A nanobody that binds the copper-binding protein CusF from Alphaproteobacteria has to solve a problem of mixed chemistry. The site places flexible methionines and other nonpolar groups near positively charged lysines and exposed backbone. Covering nonpolar surface releases ordered water, but any polar group buried along the way loses its own water and needs a new partner.

The target sequence is MKGMSGMAGMDKKAPAAKTGQGVGVITAIDAKANKLTIQHGPIPAVGWPAMTVAFKANPPTLLRGLRVGQRIGFDVKTQGMAAEVTAVRPQ

The starting nanobody, 117 residues long, is QVQLAESGGGLVQPGGSLRLSCSASGGTDGIQALGWYRQAPGKQRELVASIAVMGGGGTNYADSVKGRFTISRDNVEKRVYLEMNNLKPEDTAVYYCNALKDADQYWGQGTQVTVSS

Folding the sequences together gives this model.
């Protein structure tokens, strides 16, 4: 039953990171600040409801070719309280 | 620009309790999350607890504090609290309030918590 016991915290704790995938519409881009704002649907893997929020992009080159109003799929990764978009897929 | 002010730190004995408070002012529109980090002597700053302001109010805790610490917020007064129970010497650190606003993090000045006999 305890098939997960191998992760019982025997190693030095790394910063907790969660990843998820979302879909949404870009509502703003600030390329100078390396930011995009996405109106996205729920992302259960990171516990987020549908909402409109700003993200940093990592790497910054992900913003190349994106436009406000564009519908995208995207990957997100958390870092502490903050989250970054790590991949973008136009639709 | 958002400004953060912490209070509630101090000296307590092991097993004791403290409640930290942080108020946010000066441009609080667009805050996505509020939380607490800590930095112990000789260690890196680490996330202790966070609470979402946007979305469903979800919380996140470092494993070392789960079951002992509780984060909460007061939306009316734009405050975030950290209830710290069953404190241990390893909880000794400077605790910093943090706000995530428009994808940027903002920091308070920090408040010292010391857990010692």
């Amino acid at each position: 039953m305890k098939g997960m016991s191998g992760m019982a915290g025997m190693d030095k704790k790394a910063p907790a990171a969660k990843t998820g995938q979302g879909v949404g519409v870009i509502t703003a881009i600030d390329a100078k600040a390396n930011k995009l704002t996405i109106q996205h649907g729920p992302i259960p893997a990171v516990g987020w409801p549908a909402m409109t929020v700003a993200f940093k992009a990592n790497p910054p080159t992900l913003l190349r070719g994106l436009r406000v109003g564009q519908r995208i799929g995207f990957d997100v990764k958390t870092q502490g309280m903050a989250a970054e978009v790590t991949a973008v897929r136009p639709q | 620009q958002v400004q953060l002010a912490e209070s509630g730190g101090g000296l307590v004995q092991p097993g004791g309790s403290l409640r930290l408070s942080c108020s946010a002012s000066g441009g609080t529109d667009g805050i996505q999350a509020l939380g607490w980090y800590r930095q112990a002597p000789g260690k890196q700053r680490e996330l202790v607890a966070s609470i979402a302001v946007m979305g469903g109010g979800g919380t996140n805790y470092a494993d070392s504090v789960k079951g002992r610490f509780t984060i909460s917020r007061d939306n009316v007064e734009k405050r975030v609290y950290l209830e710290m129970n069953n404190l241990k010497p390893e909880d000794t650190a400077v605790y910093y309030c943090n706000a995530l606003k428009d994808a940027d993090q903002y920091w308070g000045q920090g408040t010292q918590v010391t857990v010692s006999s």

Residues are numbered sequentially along each chain, without an antibody numbering scheme. All structures and binding effects described here are computed, and only experiments could confirm them.

In the starting model, the binder surrounds target Met81 with Tyr37, Leu47, Ser50, Asn98 and Leu100, and Tyr37 also hydrogen bonds to that methionine's backbone. Binder Gln32 hydrogen bonds to the backbone of target Ala54, while binder Met54 rests on target Val53. In CDR3, the third binding loop, Asp102, Ala103 and Asp104 meet the region around target Lys35 and Lys56. Each variant carries one or more swaps in the binder and is compared with the parent, the best design up to that point.

The swap G35S, in CDR1, is predicted to bind far worse. Binder Gly35 only grazes target Met81, and with serine in its place the model finds no reliable pose. There may be too little room for a side chain here, although no new contacts are available to test that inference.

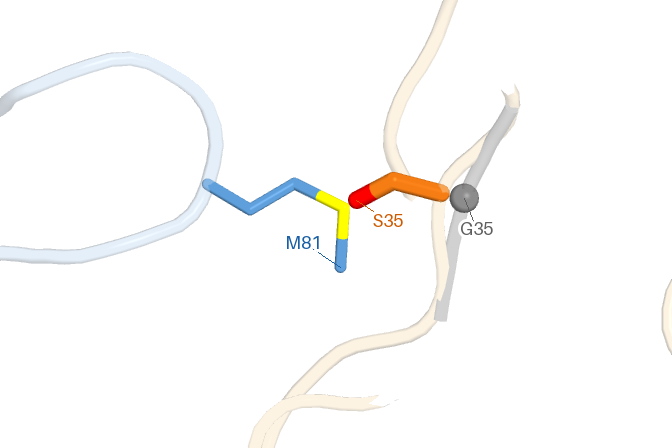
G35S beside target Met81, with the variant overlaid on the parent's pose, the old side chain in gray, the new one in orange and target residues in blue. Here and below, any dashes link polar atoms that lie close in one sampled model; some don't hold up in repeat predictions, and the text doesn't count them.

G35V, at the same position, is strongly disfavored by the calculation. Valine does pack against target Met81, but the binder moves. Its Leu47, Ser50 and Met54 lose their packing on target Gly80, Met81 and Val53, respectively. In exchange, binder Ala52 reaches target Met51, and backbone hydrogen bonds form to target Lys13 and Thr52. These gains apparently cannot repay the loss of the original fit.

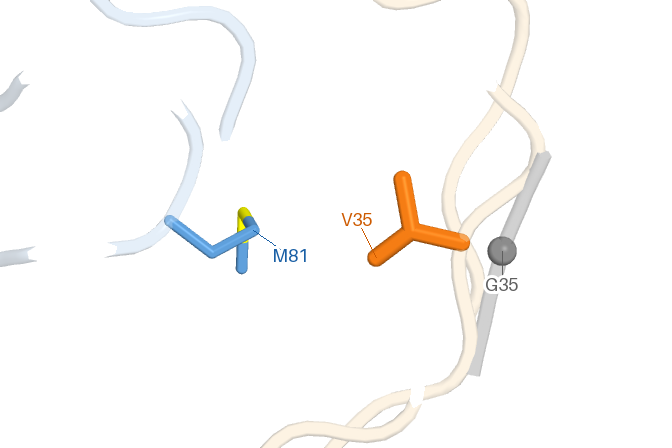
G35V beside target Met81, with the parent overlaid on the new pose.

L100M, in CDR3, is expected to reduce affinity. Leucine packs on target Met81, whereas methionine reaches both Met81 and Ala82 in a shifted pose. The wider contact does not explain the loss, though a flexible chain generally pays more to be held still than a branched one.

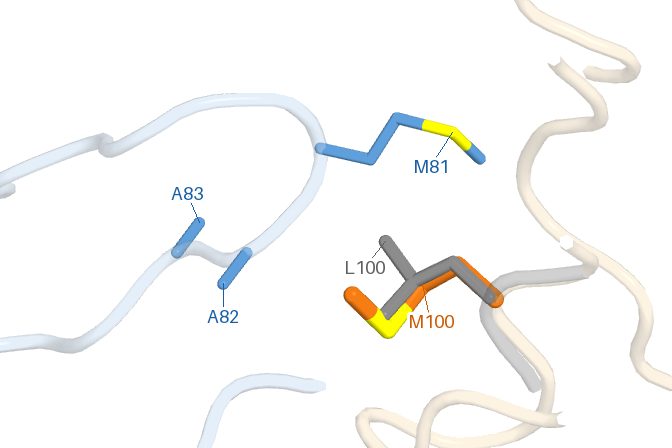
L100M with target Met81, Ala82 and Ala83, the parent overlaid on the new pose.

The CDR2 swap A52L is predicted to bind better. Binder Ala52 has no consistent contact with the target, but the longer leucine reaches target Pro49 as the pose adjusts. Proline's ring offers a nonpolar surface, and covering it plausibly accounts for the gain. This variant becomes the parent.

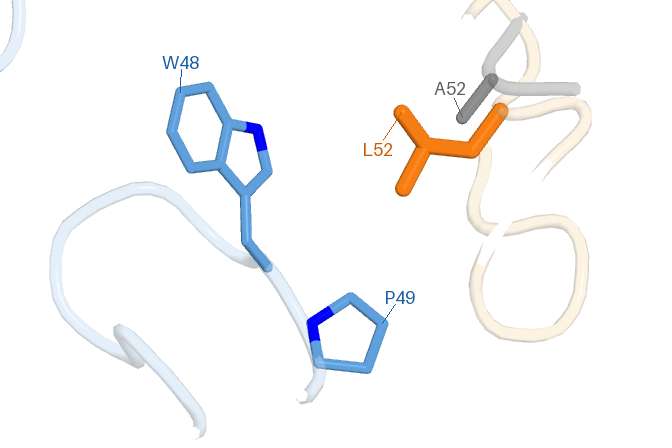
A52L with target Trp48 and Pro49.

Q105W, in CDR3, is predicted to be severely damaging. The glutamine lies in light contact with target Met81 and Ala82, and the tryptophan variant has no dependable pose. A large, rigid ring may be hard to accommodate at this edge of the interface.

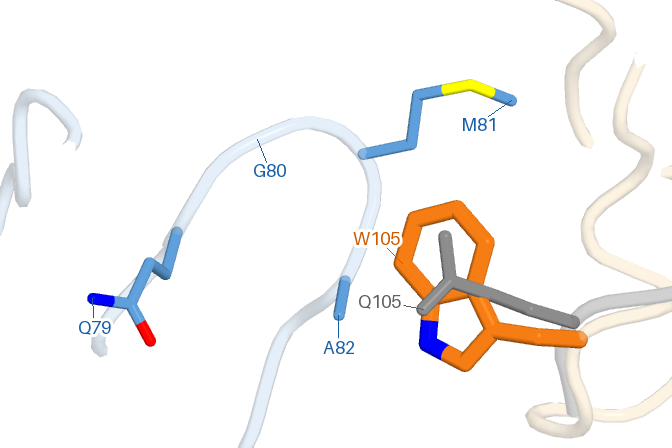
Q105W with target Gln79, Gly80, Met81 and Ala82, the variant overlaid on the parent's pose.

M54L+G58V, both in CDR2, is expected to enhance affinity. Binder Leu54 keeps the packing on target Val53 that methionine supplied, while Val58 packs on target Pro49, which glycine did not steadily reach. The added nonpolar contact is a reasonable explanation, but neither swap is tested alone, so the credit belongs to the pair. Both join A52L in the new parent, where Leu52 now only brushes target Gly47, Trp48, Pro49 and Met51.

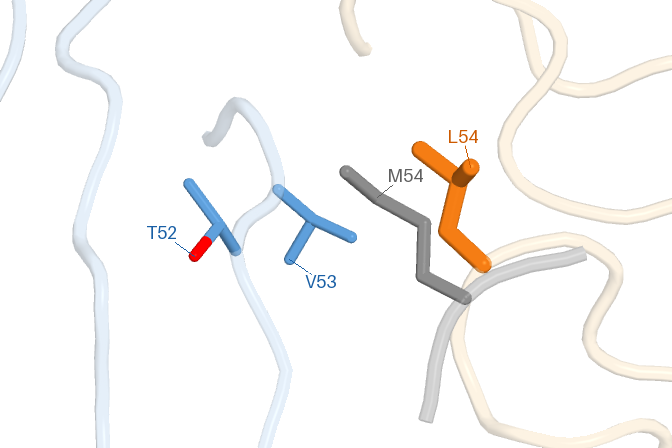
M54L with target Thr52 and Val53.

For A33I+N98L, spanning CDR1 and CDR3, the computed effect is highly unfavorable. Isoleucine turns alanine's marginal contact with target Met81 into packing, and leucine packs there as asparagine did. Binder Leu100, however, loses its hold on the same methionine. The new side chains may be competing with an established one for limited surface.

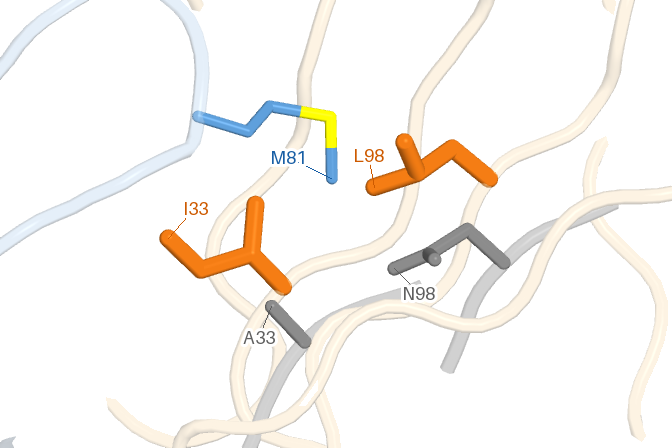
N98L and A33I around target Met81.

With D104L, in CDR3, the nanobody is predicted to bind much worse. Binder Asp104 forms salt bridges with target Lys35 and Lys56, and the leucine variant cannot be placed with confidence. Leucine is similar in size and branching but has no charge, which suggests that the carboxylate is what matters.

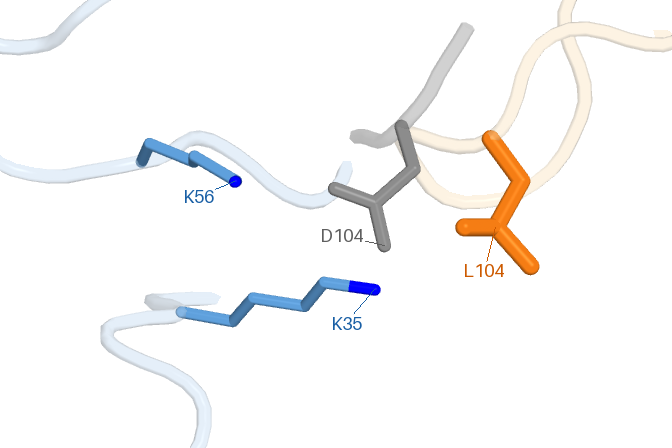
D104L with target Lys35 and Lys56.

The calculation heavily disfavors Q32V+N98V, in CDR1 and CDR3. In the parent, binder Gln32 packs on target Val53 and Ala54 and hydrogen bonds to the Ala54 backbone. Valine, shorter and nonpolar, keeps only the Val53 contact. Binder Val98 still packs on target Met81, but the pose moves, and although Ala103 gains target Lys56, Leu54 and Val58 both lose their packing. The missing hydrogen bond may contribute, but the two swaps cannot be separated.

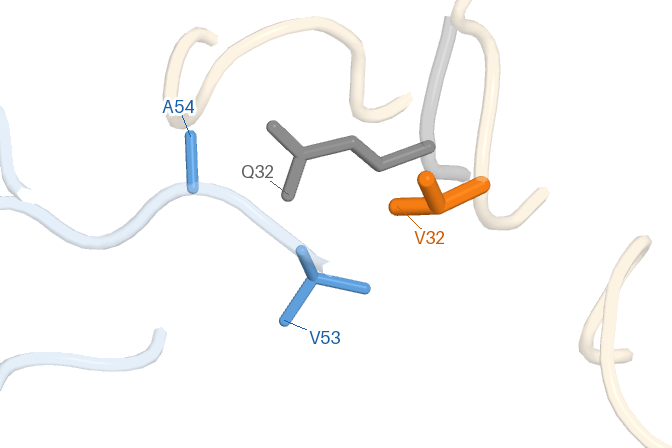
Q32V with target Val53 and Ala54.

G35P+L54A, in CDR1 and CDR2, is computed to be unfavorable. Proline packs on target Met81 where glycine scarcely reached, while binder Tyr37 and Asn98 lose their packing there, Tyr37 turning to target Gly80. The new alanine touches target Met51 instead of Val53, and binder Val58 leaves target Pro49. Both nonpolar patches are disturbed, and either swap could be responsible.

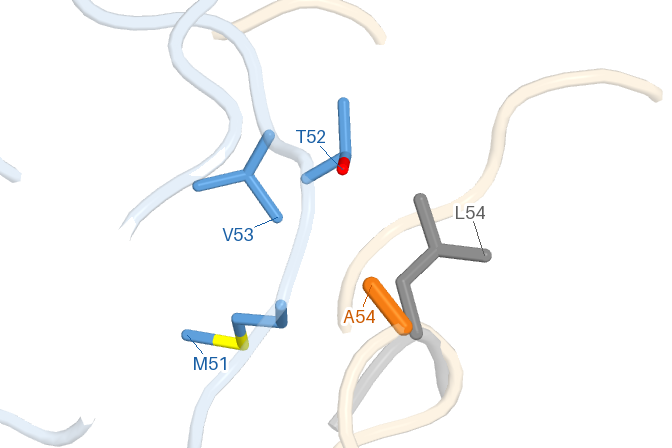
L54A with target Met51, Thr52 and Val53.

G35D is expected to reduce affinity sharply. Like glycine, the aspartate makes only glancing contact with target Met81, yet the pose changes. Binder Tyr37 loses both its hydrogen bond and its packing there, and Leu47 also lets go of the methionine. Binder Ala33 and Leu52 move onto it instead, with Leu52 also packing on target Pro49. Since polar, nonpolar and charged replacements all fare badly, lack of space is a likelier common cause than charge.

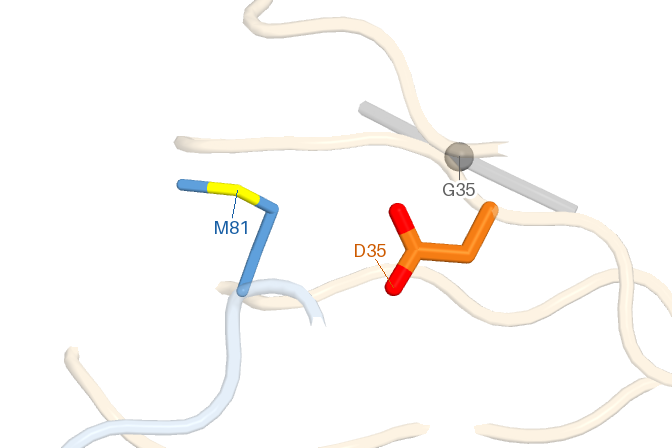
G35D beside target Met81.

L100Y is predicted to bind worse. Tyrosine retains leucine's packing on target Met81, adds packing on Ala82 and hydrogen bonds to the backbone of Ala83. These contacts do not account for the result. As with methionine at this position, reaching farther along the target does not improve on leucine.

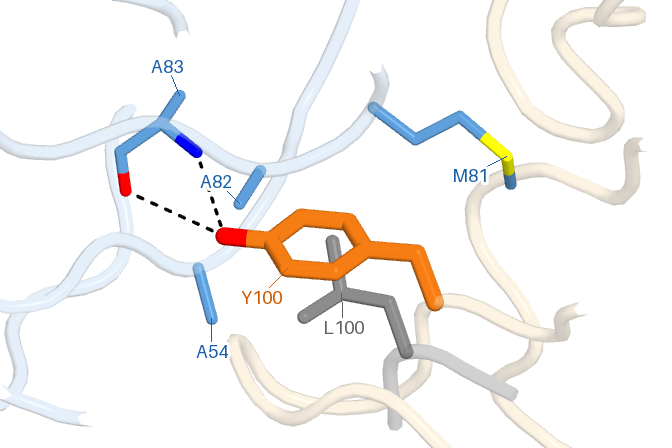
L100Y with target Ala54, Met81, Ala82 and Ala83.

L54N+A103L, in CDR2 and CDR3, is predicted to be very damaging. In the parent, binder Leu54 rests on target Val53, and Ala103 fits against target Lys35, Ala54 and Phe55. The variant yields no trustworthy pose. One swap puts a polar amide at a nonpolar contact and the other enlarges a closely surrounded side chain, so either or both could be at fault.

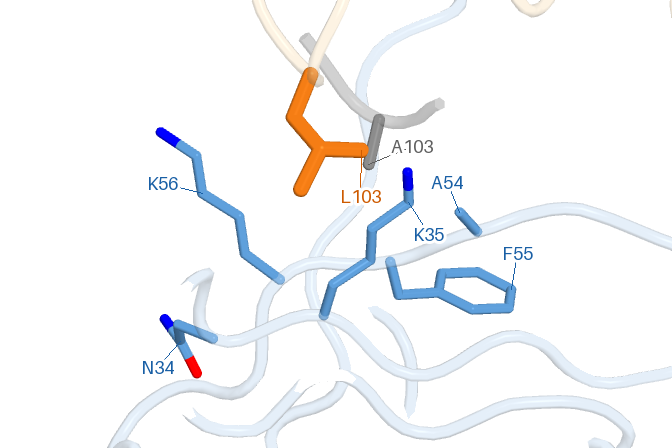
A103L with target Asn34, Lys35, Ala54, Phe55 and Lys56.

The CDR3 pair N98L+D104I is computed to be strongly unfavorable. Binder Asn98 ordinarily packs on target Met81 while Asp104 pairs with the two lysines, but this variant settles into no reliable arrangement. Loss of the charge could suffice, given the D104L result, although N98L may add a cost.

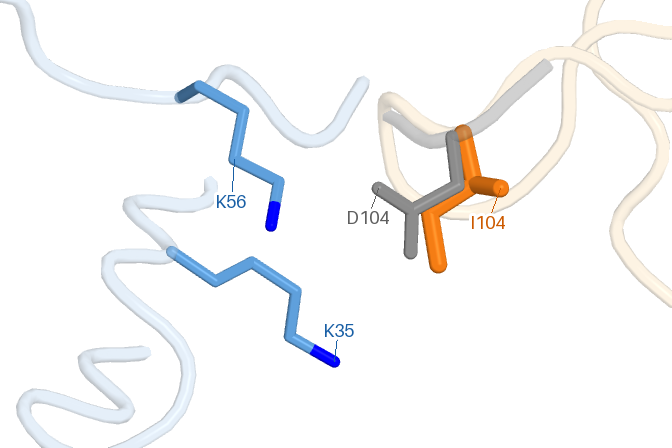
D104I with target Lys35 and Lys56.

L34M+L52F, in CDR1 and CDR2, is disfavored by the calculation. Position 34 of the binder remains at the fringe of target Met81. Phenylalanine packs on target Trp48, Pro49 and Met51, which leucine only skimmed, but the pose shifts and binder Leu54 loses target Val53. The larger ring may gain its contacts at a neighbor's expense, though the effect of L34M is not isolated.

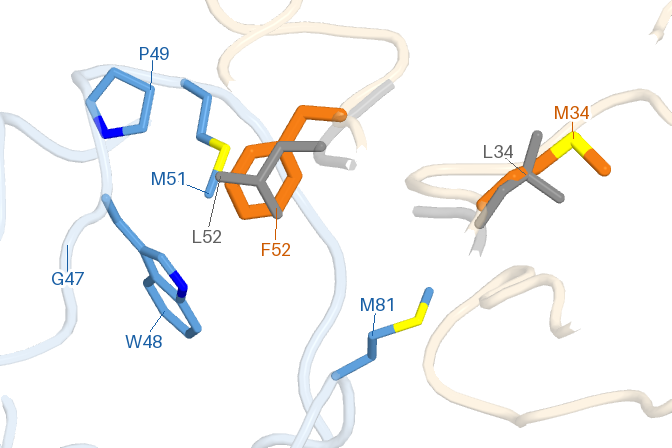
L52F and L34M with target Gly47, Trp48, Pro49, Met51 and Met81.

S50Y+D102E, in CDR2 and CDR3, is predicted to be tolerated, with essentially no change in binding. Tyrosine keeps serine's packing on target Met81 and adds a hydrogen bond to target Trp48. Binder Leu52 gains packing on that tryptophan, while Leu47 loses Met81, so the changes may cancel. Glutamate preserves the hydrogen bond to target Lys35, as befits a bond made by the binder's backbone. The parent is retained.

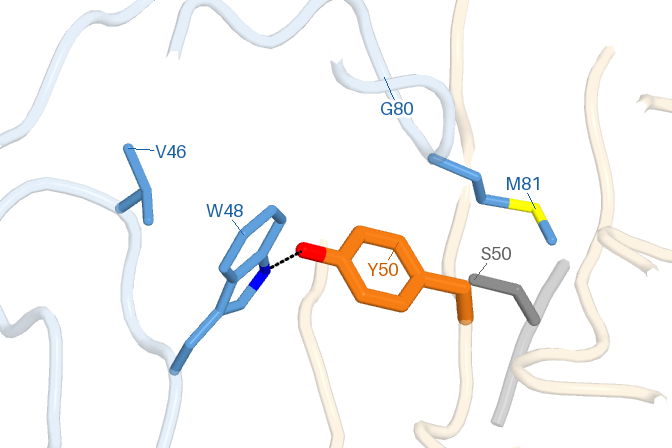
S50Y with target Val46, Trp48, Gly80 and Met81.

The CDR1 pair A33L+L34M is expected to reduce affinity greatly. Leucine packs on target Met81 where alanine hardly touched, and the methionine at position 34 stays as peripheral as its predecessor. Binder Leu52 gains packing on target Pro49, but Leu54 loses target Val53. Extra bulk beside Met81 again accompanies a lost contact elsewhere, though this alone may not explain so large an effect.

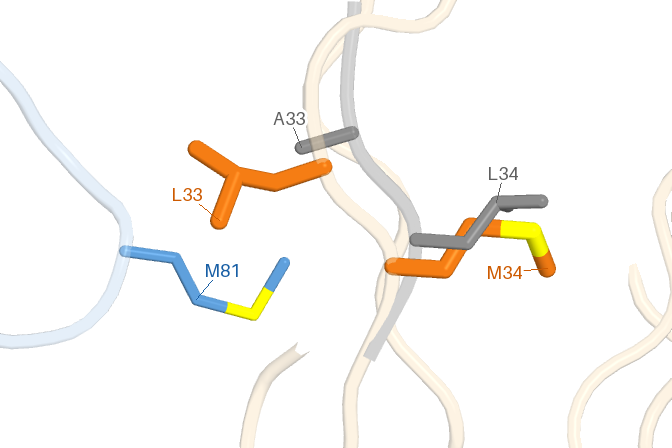
A33L and L34M near target Met81.

D104M is predicted to bind far worse. The salt bridges to target Lys35 and Lys56 are no longer possible, and no convincing pose emerges. Flexible methionine does no better than branched leucine, supporting the inference that this position needs its negative charge.

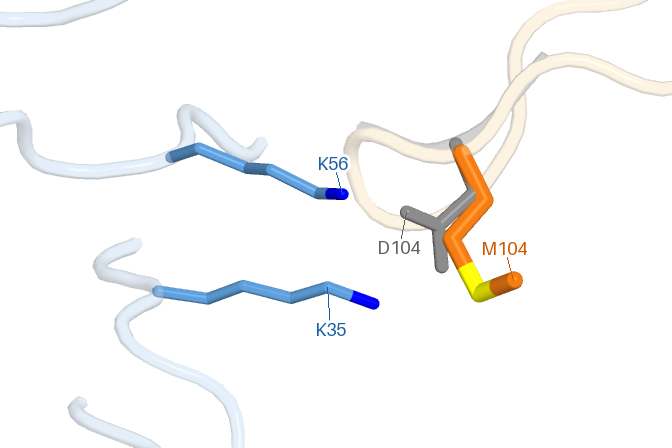
D104M with target Lys35 and Lys56, the variant overlaid on the parent's pose.

The best design overall carries A52L+M54L+G58V. It is predicted to bind far better than the starting nanobody, and its interface is modelled with confidence.

Its sequence is QVQLAESGGGLVQPGGSLRLSCSASGGTDGIQALGWYRQAPGKQRELVASILVLGGGVTNYADSVKGRFTISRDNVEKRVYLEMNNLKPEDTAVYYCNALKDADQYWGQGTQVTVSS

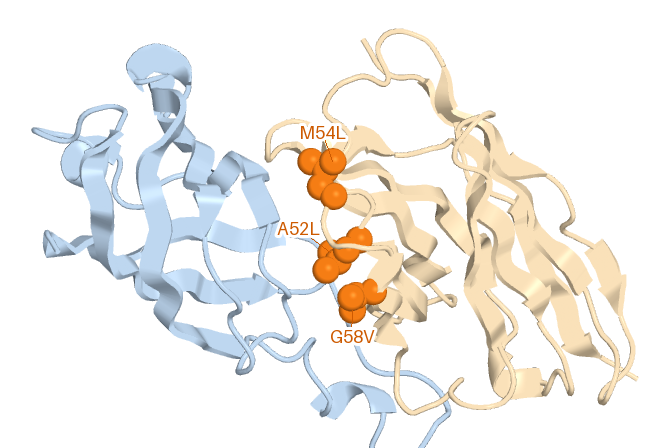
The whole final complex, with the target in pale blue, the binder in pale orange and the side chains that differ from the start as orange spheres.

For this target, the predictions favor preserving the fit around its Met81: binder Tyr37 for packing and a backbone hydrogen bond, Leu47 and Leu100 for aliphatic contact, and compact Ser50 and Asn98 alongside, although tyrosine at 50 is tolerated when paired with D102E. They favor glycine at binder position 35 and disfavor tryptophan at 105. Paired swaps also argue, less directly, for keeping Ala33 and Ala103 small and retaining Gln32 for its bond to the backbone of target Ala54. Target Lys35 and Lys56 call for the carboxylate of binder Asp104, with the backbone at position 102 adding a hydrogen bond.

The predicted gains come from medium-sized aliphatic side chains in CDR2, with Leu52, Leu54 and Val58 facing the target surface from Pro49 to Val53. The changes to avoid are those that crowd target Met81, leave the lysines without a charged partner, or add a contact by displacing an existing one.